Designing a minibinder against a plasmid stabilization protein

The target is a plasmid stabilization protein from Hyphomicrobiales, or possibly one domain of it. The site spans two helices and a neighboring strand, with hydrophobic side chains bordered by charged ones.

Target sequence: MIVVLTNEAKADLERIGDFIAADNPRRAETFIAELLDRCLRLAEMPQAYPLIPRYEQSGIRRRPYENYLVFYRVTQTRVEILHILNGAQDYESILFPQS

Starting binder, 83 residues: QQQQQDDDADDERSWEELVALARALRRFLEDDDDSPEEFARIMDQLRRVIDSSPYPREFSLLRFALDLLARLYNRRLRRERRR

The predicted pose of the binder on its target:
């Protein structure tokens, strides 16, 4: 099973890496390396983390990592990482916009 | 599961190698070892596994994350050289 990033998740990861690097460049590097290891492990047990409460029909799951949540969905062939957001954000407005 | 592992033996071996290299990279970065030569060696190994893999789209996360990591590492290295 494959693990991919959406363009939104790539932008999130760049933003977070740059944010951490402004204060602690080595921590930004270890953060990216550990997140990489954790994302690789999602492919081993893709349904290990719960669906978002109240939005279970979306199929989107959330995996905590430090102060961040990794939002992903599982298809028959891949794990799609949709966003990486701070848990204190209003991430539901980002994931489920009303227009 | 056993039949799936037999069918995917080469795939499983490549994935396990990639996991091992990513852990080695994490350990290297977590130590206070600032050997640019060792960093380049680990990154080259990871890129070779990704490039030779039958899963180039599956490794898009890894390629992106490695490119980001290399950018951050080289930026820090450049700052240290300017002191």
């Amino acid at each position: 099973m494959i693990v991919v990033l959406t363009n939104e998740a790539k932008a999130d990861l760049e933003r977070i890496g740059d944010f951490i690097a402004a204060d602690n460049p080595r921590r930004a590097e270890t953060f990216i390396a550990e997140l990489l290891d954790r994302c690789l492990r999602l492919a081993e047990m893709p349904q290990a983390y719960p669906l978002i409460p109240r939005y279970e029909q979306s199929g989107i799951r959330r995996r905590p990592y430090e102060n961040y949540l990794v939002f992903y969905r599982v298809t028959q062939t891949r794990v799609e990482i949709l966003h990486i957001l701070n848990g204190a954000q209003d991430y539901e407005s980002i994931l489920f916009p009303q227009s | 599961q056993q039949q799936q592992q037999d069918d995917d033996a080469d795939d499983e071996r490549s994935w396990e190698e990639l996991v091992a290299l990513a852990r080695a990279l994490r350990r290297f970065l977590e130590d206070d070892d600032d050997s640019p030569e060792e960093f380049a060696r680990i990154m080259d190994q990871l890129r070779r596994v990704i490039d030779s893999s039958p899963y180039p789209r599956e490794f898009s996360l890894l390629r992106f994350a490695l490119d980001l990591l290399a950018r951050l590492y080289n930026r820090r290295l450049r700052r240290e050289r300017r002191r």

Nothing here is measured at the bench: structures and binding outcomes alike are computed. The binder meets the site mainly through helices 1 and 3. Each round makes several substitutions in the incumbent, the best design so far, so no outcome can be assigned to one alone. Substitutions carry forward only when the variant beats the incumbent.

1. D31I and L72N replace Asp31, which hydrogen-bonds through its backbone to target Arg26, and Leu72, which grazes target Ala28, Ile32 and their neighbors. The predicted effect on binding is unfavorable. No reliable pose emerges, so a penalty for putting asparagine beside nonpolar surface is only a guess.

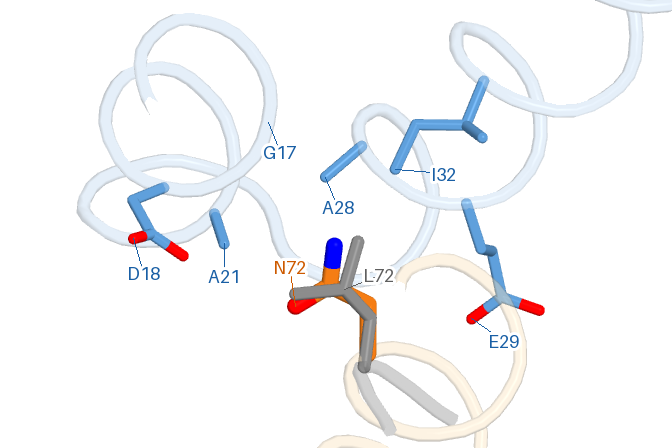
L72N near target Gly17, Ala28 and Ile32, with the old side chain gray, the new one orange and target residues blue. The close-ups each come from a single predicted structure, whose polar contacts are dashed; the text goes by what most predictions agree on, which may be fewer bonds.

2. L29R, D31T and L72D revisit both positions and add Leu29, which contacts target Arg26 and Glu29. The computed verdict is severe impairment. The pose is again uncertain, but arginine near target Arg26 and aspartate near target Glu29 could both be repelled.

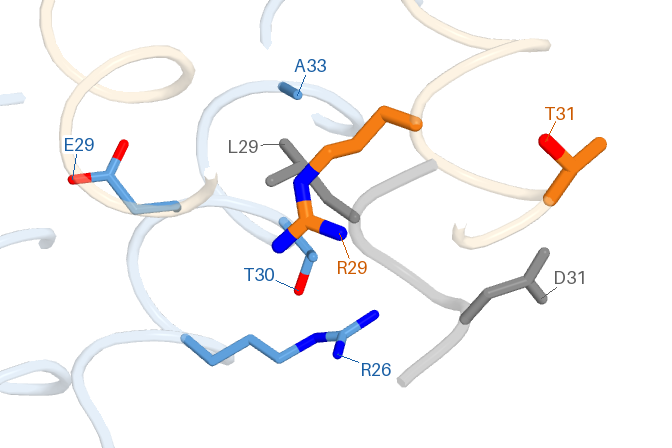
L29R and D31T near target Arg26, Glu29 and Thr30.

3. F28M, L62S and L68M alter Phe28, which brushes target Arg26, Leu62, against target Leu36 and Leu40, and Leu68, against target Leu13, Glu14 and Ile32. The variant keeps about the same predicted affinity. Met68 preserves leucine's contacts, while Ser62 loses most of its packing, perhaps offset by new contacts from binder Trp15 and Leu18.

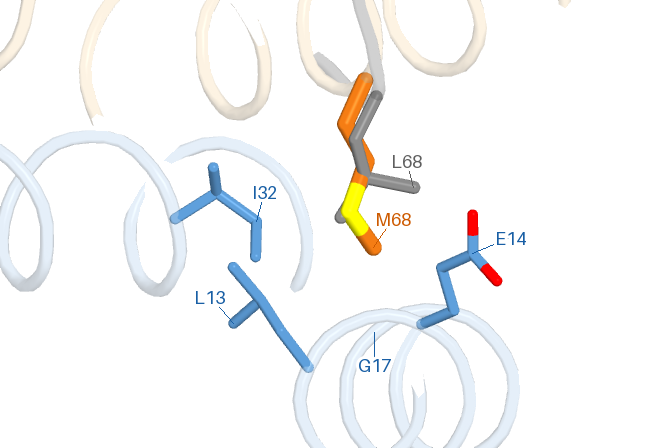
L68M near target Leu13, Glu14 and Ile32.

4. R23H, R57N and R76K replace arginines that respectively pair with target Asp37, graze target Val4 and pair with target Glu29. According to the prediction, the variant binds much like the incumbent. Lys76 retains its salt bridge, whereas His23 gives one up, suggesting that the latter is dispensable.

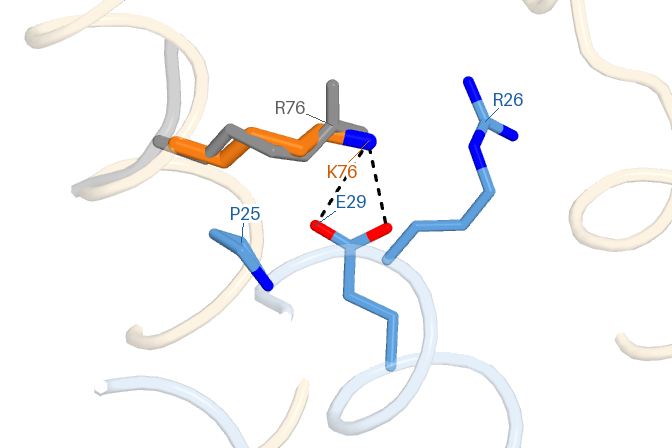
R76K near target Pro25, Arg26 and Glu29.

5. D32S, S60Q and L69Q change loop residue Asp32, paired with target Arg26, Ser60, without a steady partner, and Leu69, resting on target Glu29. The variant is expected to associate about as readily as the incumbent. Ser32 and Gln69 reach the same partners through hydrogen bonds involving backbone, possibly an even trade.

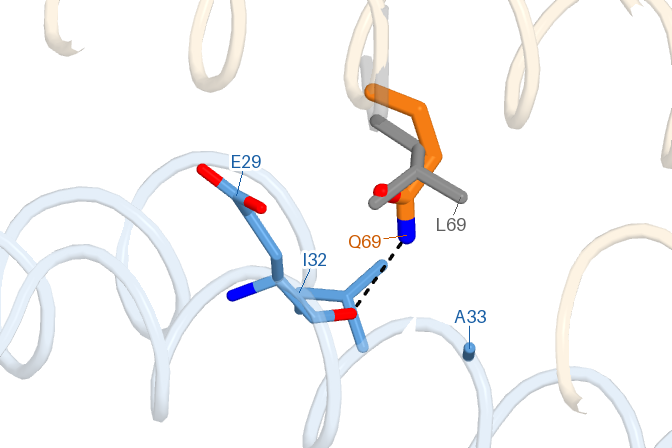
L69Q near target Glu29, Ile32 and Ala33.

6. R23H, F64K and R76Y replace the arginines paired with target Asp37 and Glu29, plus a ring covering target Leu5, Lys10, Leu13 and Glu14. The computed outcome is roughly flat. Lys64 keeps only target Lys10, and Tyr76 packs without a salt bridge. The pose shifts and binder Arg26 pairs with target Asp37, which may compensate.

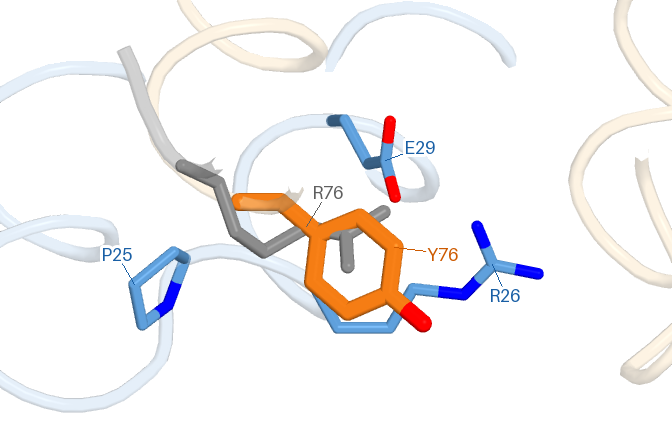
R76Y near target Pro25, Arg26 and Glu29.

7. W15F, R23W and L69H alter residues touching target Leu40, Asp37 and Glu29, respectively. The predicted effect is essentially null. Phe15 and Trp23 find no steady partner, while His69 stays on target Glu29. New packing by binder Leu72 may cover the losses.

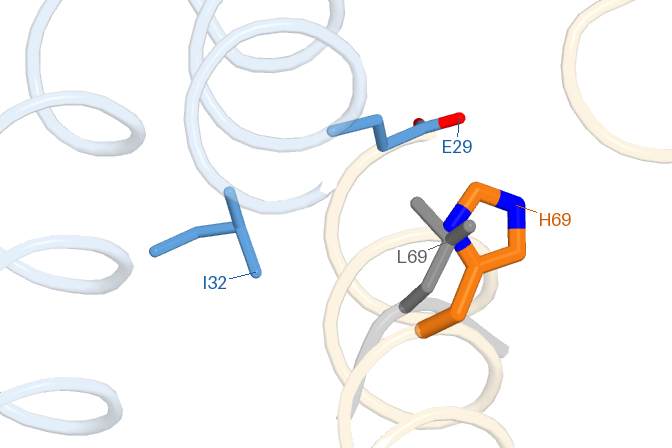
L69H near target Glu29 and Ile32.

8. R23D, E30D and L69N change residues facing target Asp37, Glu34 and Glu29, respectively. The modelled verdict is impairment. Without a dependable pose the cause is unclear, although Asp23 would turn attraction to target Asp37 into repulsion.

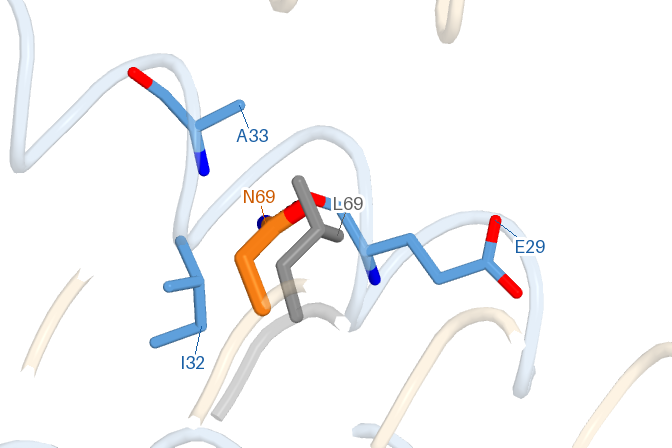
L69N near target Glu29, Ile32 and Ala33.

9. D32G, L69Y and R76D replace Asp32, paired with target Arg26, and Leu69 and Arg76, both on target Glu29. The variant loses predicted affinity and cannot be placed reliably. Reversing the charge at position 76, beside a target glutamate, is one plausible cause.

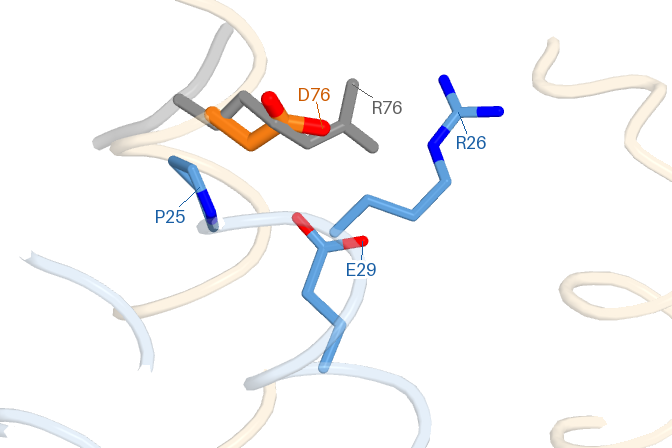
R76D near target Pro25, Arg26 and Glu29.

10. S35D, S60N and L62I alter two serines without steady partners and the leucine against target Leu36 and Leu40. The variant is predicted to bind better and becomes the incumbent. Ile62 keeps target Leu40, and Asp35 stays free. Asn60 lies against target Val4 and hydrogen-bonds to the backbone of target Leu5, plausibly fastening helix 3 to the strand.

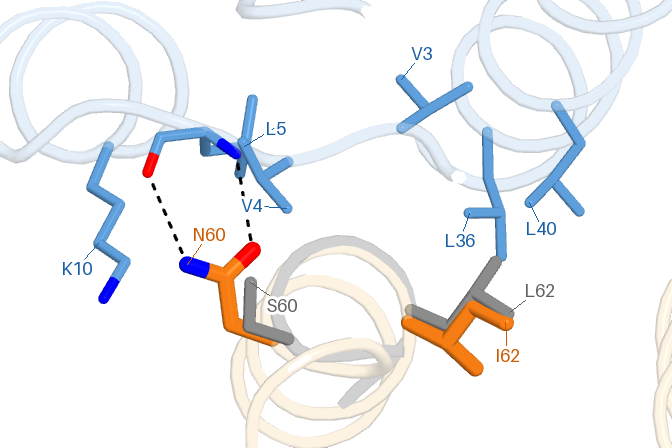
L62I and S60N near target Val4, Leu5, Leu36 and Leu40.

11. R23K, L72H and R76W replace the arginines paired with target Asp37 and Glu29, and Leu72, now on target Gly17. The variant is expected to associate less readily than the incumbent. Both salt bridges vanish, and His72 sits among target Ala21, Ala28, Glu29 and Ile32. Since round 6 tolerates losing those bridges, suspicion falls on a polar ring in mostly nonpolar surroundings.

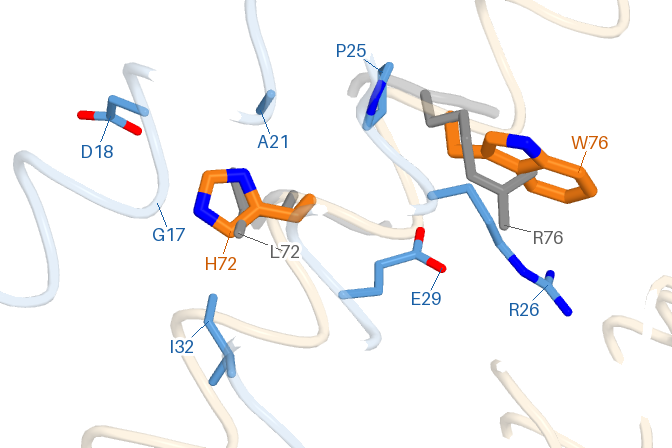
L72H and R76W near target Ala21, Pro25, Glu29 and Ile32.

12. R23Q, L69K and R75I change the arginines paired with target Asp37 and Asp18, and Leu69, on target Glu29 and Ile32. The computed outcome is strongly negative. Both bridges disappear, Lys69 touches target Ala33 instead, and binder Ile62 leaves target Leu40. A charge introduced near the hydrophobic center may compound these losses.

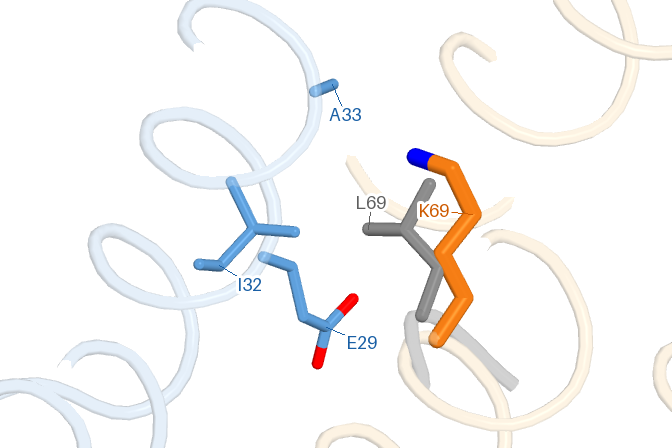
L69K near target Glu29, Ile32 and Ala33.

13. D8L, A22V and L69I alter two helix 1 residues without steady contacts and the leucine on target Glu29 and Ile32. The predicted effect is favorable, and all three carry forward. Val22 reaches target Leu36 and Leu40, Ile69 meets target Ile32 and Ala33, and Leu8 remains unengaged. The branched side chains at 22 and 69 probably fit this nonpolar face more closely.

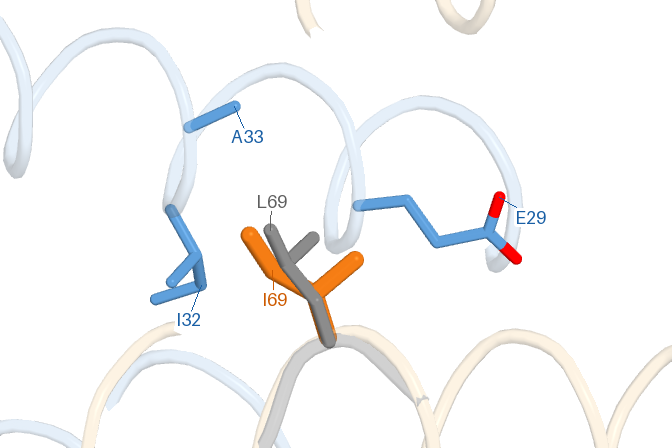
L69I near target Glu29, Ile32 and Ala33.

14. L29I, I62Y and F64L replace Leu29, on target Glu29, Ile62, on target Leu40, and the ring spanning target Leu5, Lys10, Leu13 and Glu14. The variant suffers a large loss of predicted affinity. Ile29 and Tyr62 gain contacts, Leu64 keeps only target Lys10, and salt bridges to target Arg26 and Asp18 break. Bulky tyrosine may unsettle the fit, but the contacts give no clear explanation.

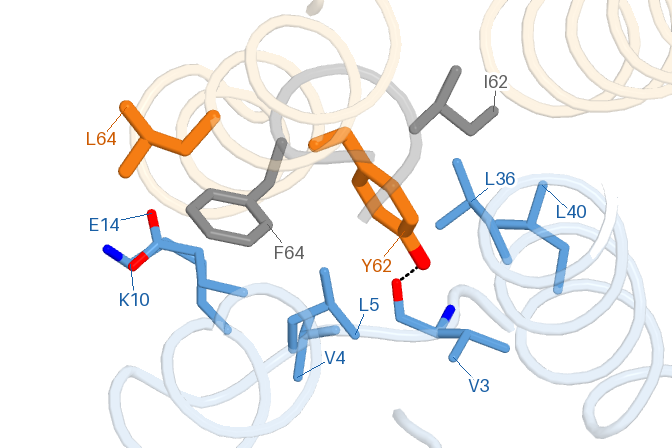
I62Y and F64L near target Val3, Leu5, Lys10 and Leu40.

15. F64Q and Y73F replace that same ring and Tyr73, which lies on target Glu29. According to the prediction, the variant binds better, making it the incumbent. Gln64 hydrogen-bonds to target Lys10, Phe73 keeps tyrosine's contact, and binder Ile62 reaches target Leu5. An amide may suit this charged border better than a ring.

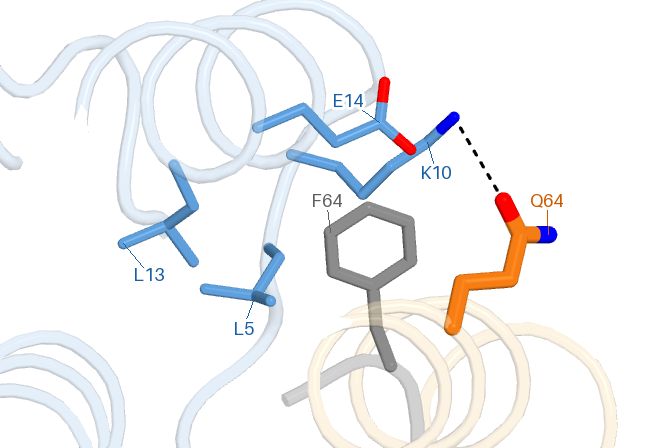
F64Q near target Leu5, Lys10, Leu13 and Glu14.

16. W15Q, D32G and L66V change Trp15, now on target Ile2, Val3, Leu40 and Ala43, Asp32, only brushing target Arg26, and Leu66, on target Leu36. The variant is expected to associate more readily and replaces the incumbent. Gly32 and Val66 make little contact, but Gln15 hydrogen-bonds to the backbones of target Val3 and Leu40. Those bonds, with new packing on target Ile2 by binder Asp11 and Phe59, may explain the gain.

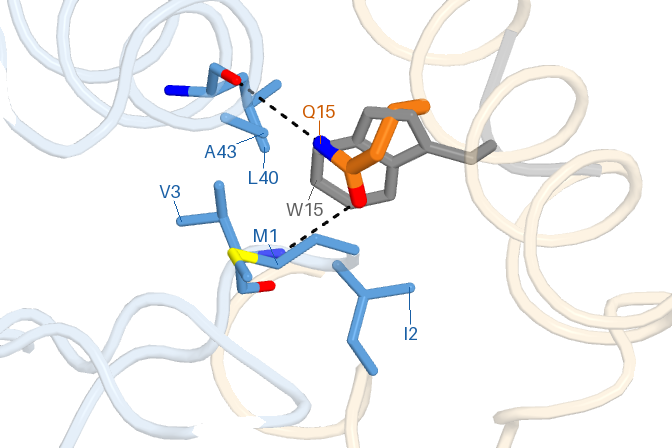
W15Q near target Ile2, Val3, Leu40 and Ala43.

17. G32A and L61Y alter Gly32, grazing target Arg26, and Leu61, along target Leu5, Thr6, Asn7 and Lys10. The computed outcome is about flat, so the incumbent stays. Both new residues keep the same partners, suggesting that extra bulk adds little here.

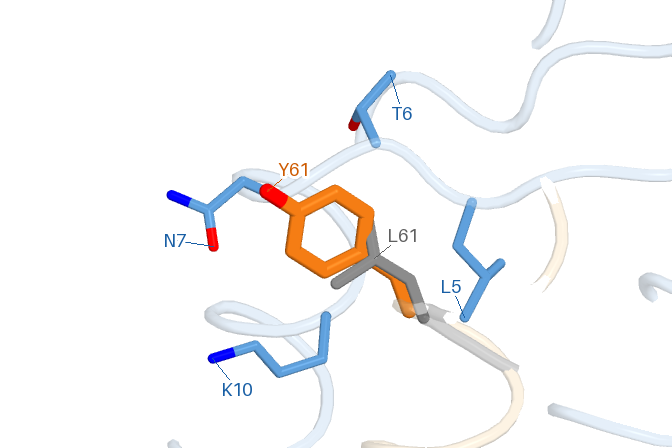
L61Y near target Leu5, Thr6, Asn7 and Lys10.

The best design comes from round 16 and carries D8L, W15Q, A22V, D32G, S35D, S60N, L62I, F64Q, L66V, L69I and Y73F. It is predicted to bind far better than the start, with a confidently modelled interface.

Final sequence: QQQQQDDLADDERSQEELVALVRALRRFLEDGDDDPEEFARIMDQLRRVIDSSPYPREFNLIRQAVDLIARLFNRRLRRERRR

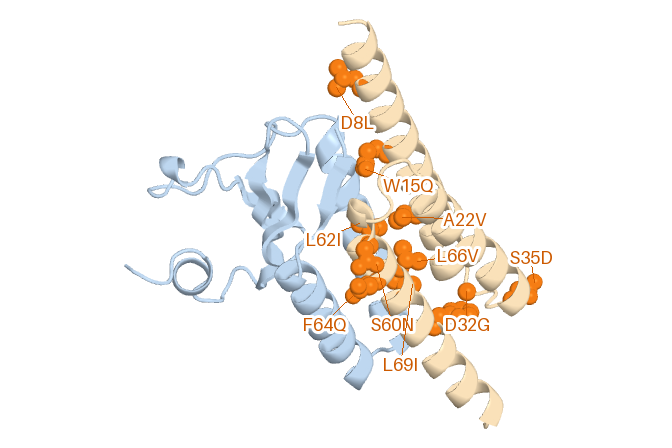
The final complex, target pale blue and binder pale orange, with side chains that differ from the start as orange spheres.

The predictions favor moderately sized hydrophobic side chains at the center: binder Val19 and Val22 against target Leu40, Leu61 and Ile62 against target Leu5, Leu68 against target Leu13, Ile69 against target Ile32, and Leu72 against target Ala28. Around these they favor neutral hydrogen-bonding groups, with binder Gln15 reaching target backbone and binder Gln64 reaching target Lys10. Binder Asn60 is less certain, since it has no steady contact in the final complex.

At the rim, the favored design pairs opposite charges: binder Arg26, Arg71 and Arg76 with target Asp37, Glu14 and Glu29, and binder Asp34 and Glu58 with target Arg26 and Arg78. On the evidence of combined substitutions, the predictions argue against polar residues at binder position 72, lysine at 69, tyrosine at 62, and aspartate at 23 or 76, where it would face the target's own acids.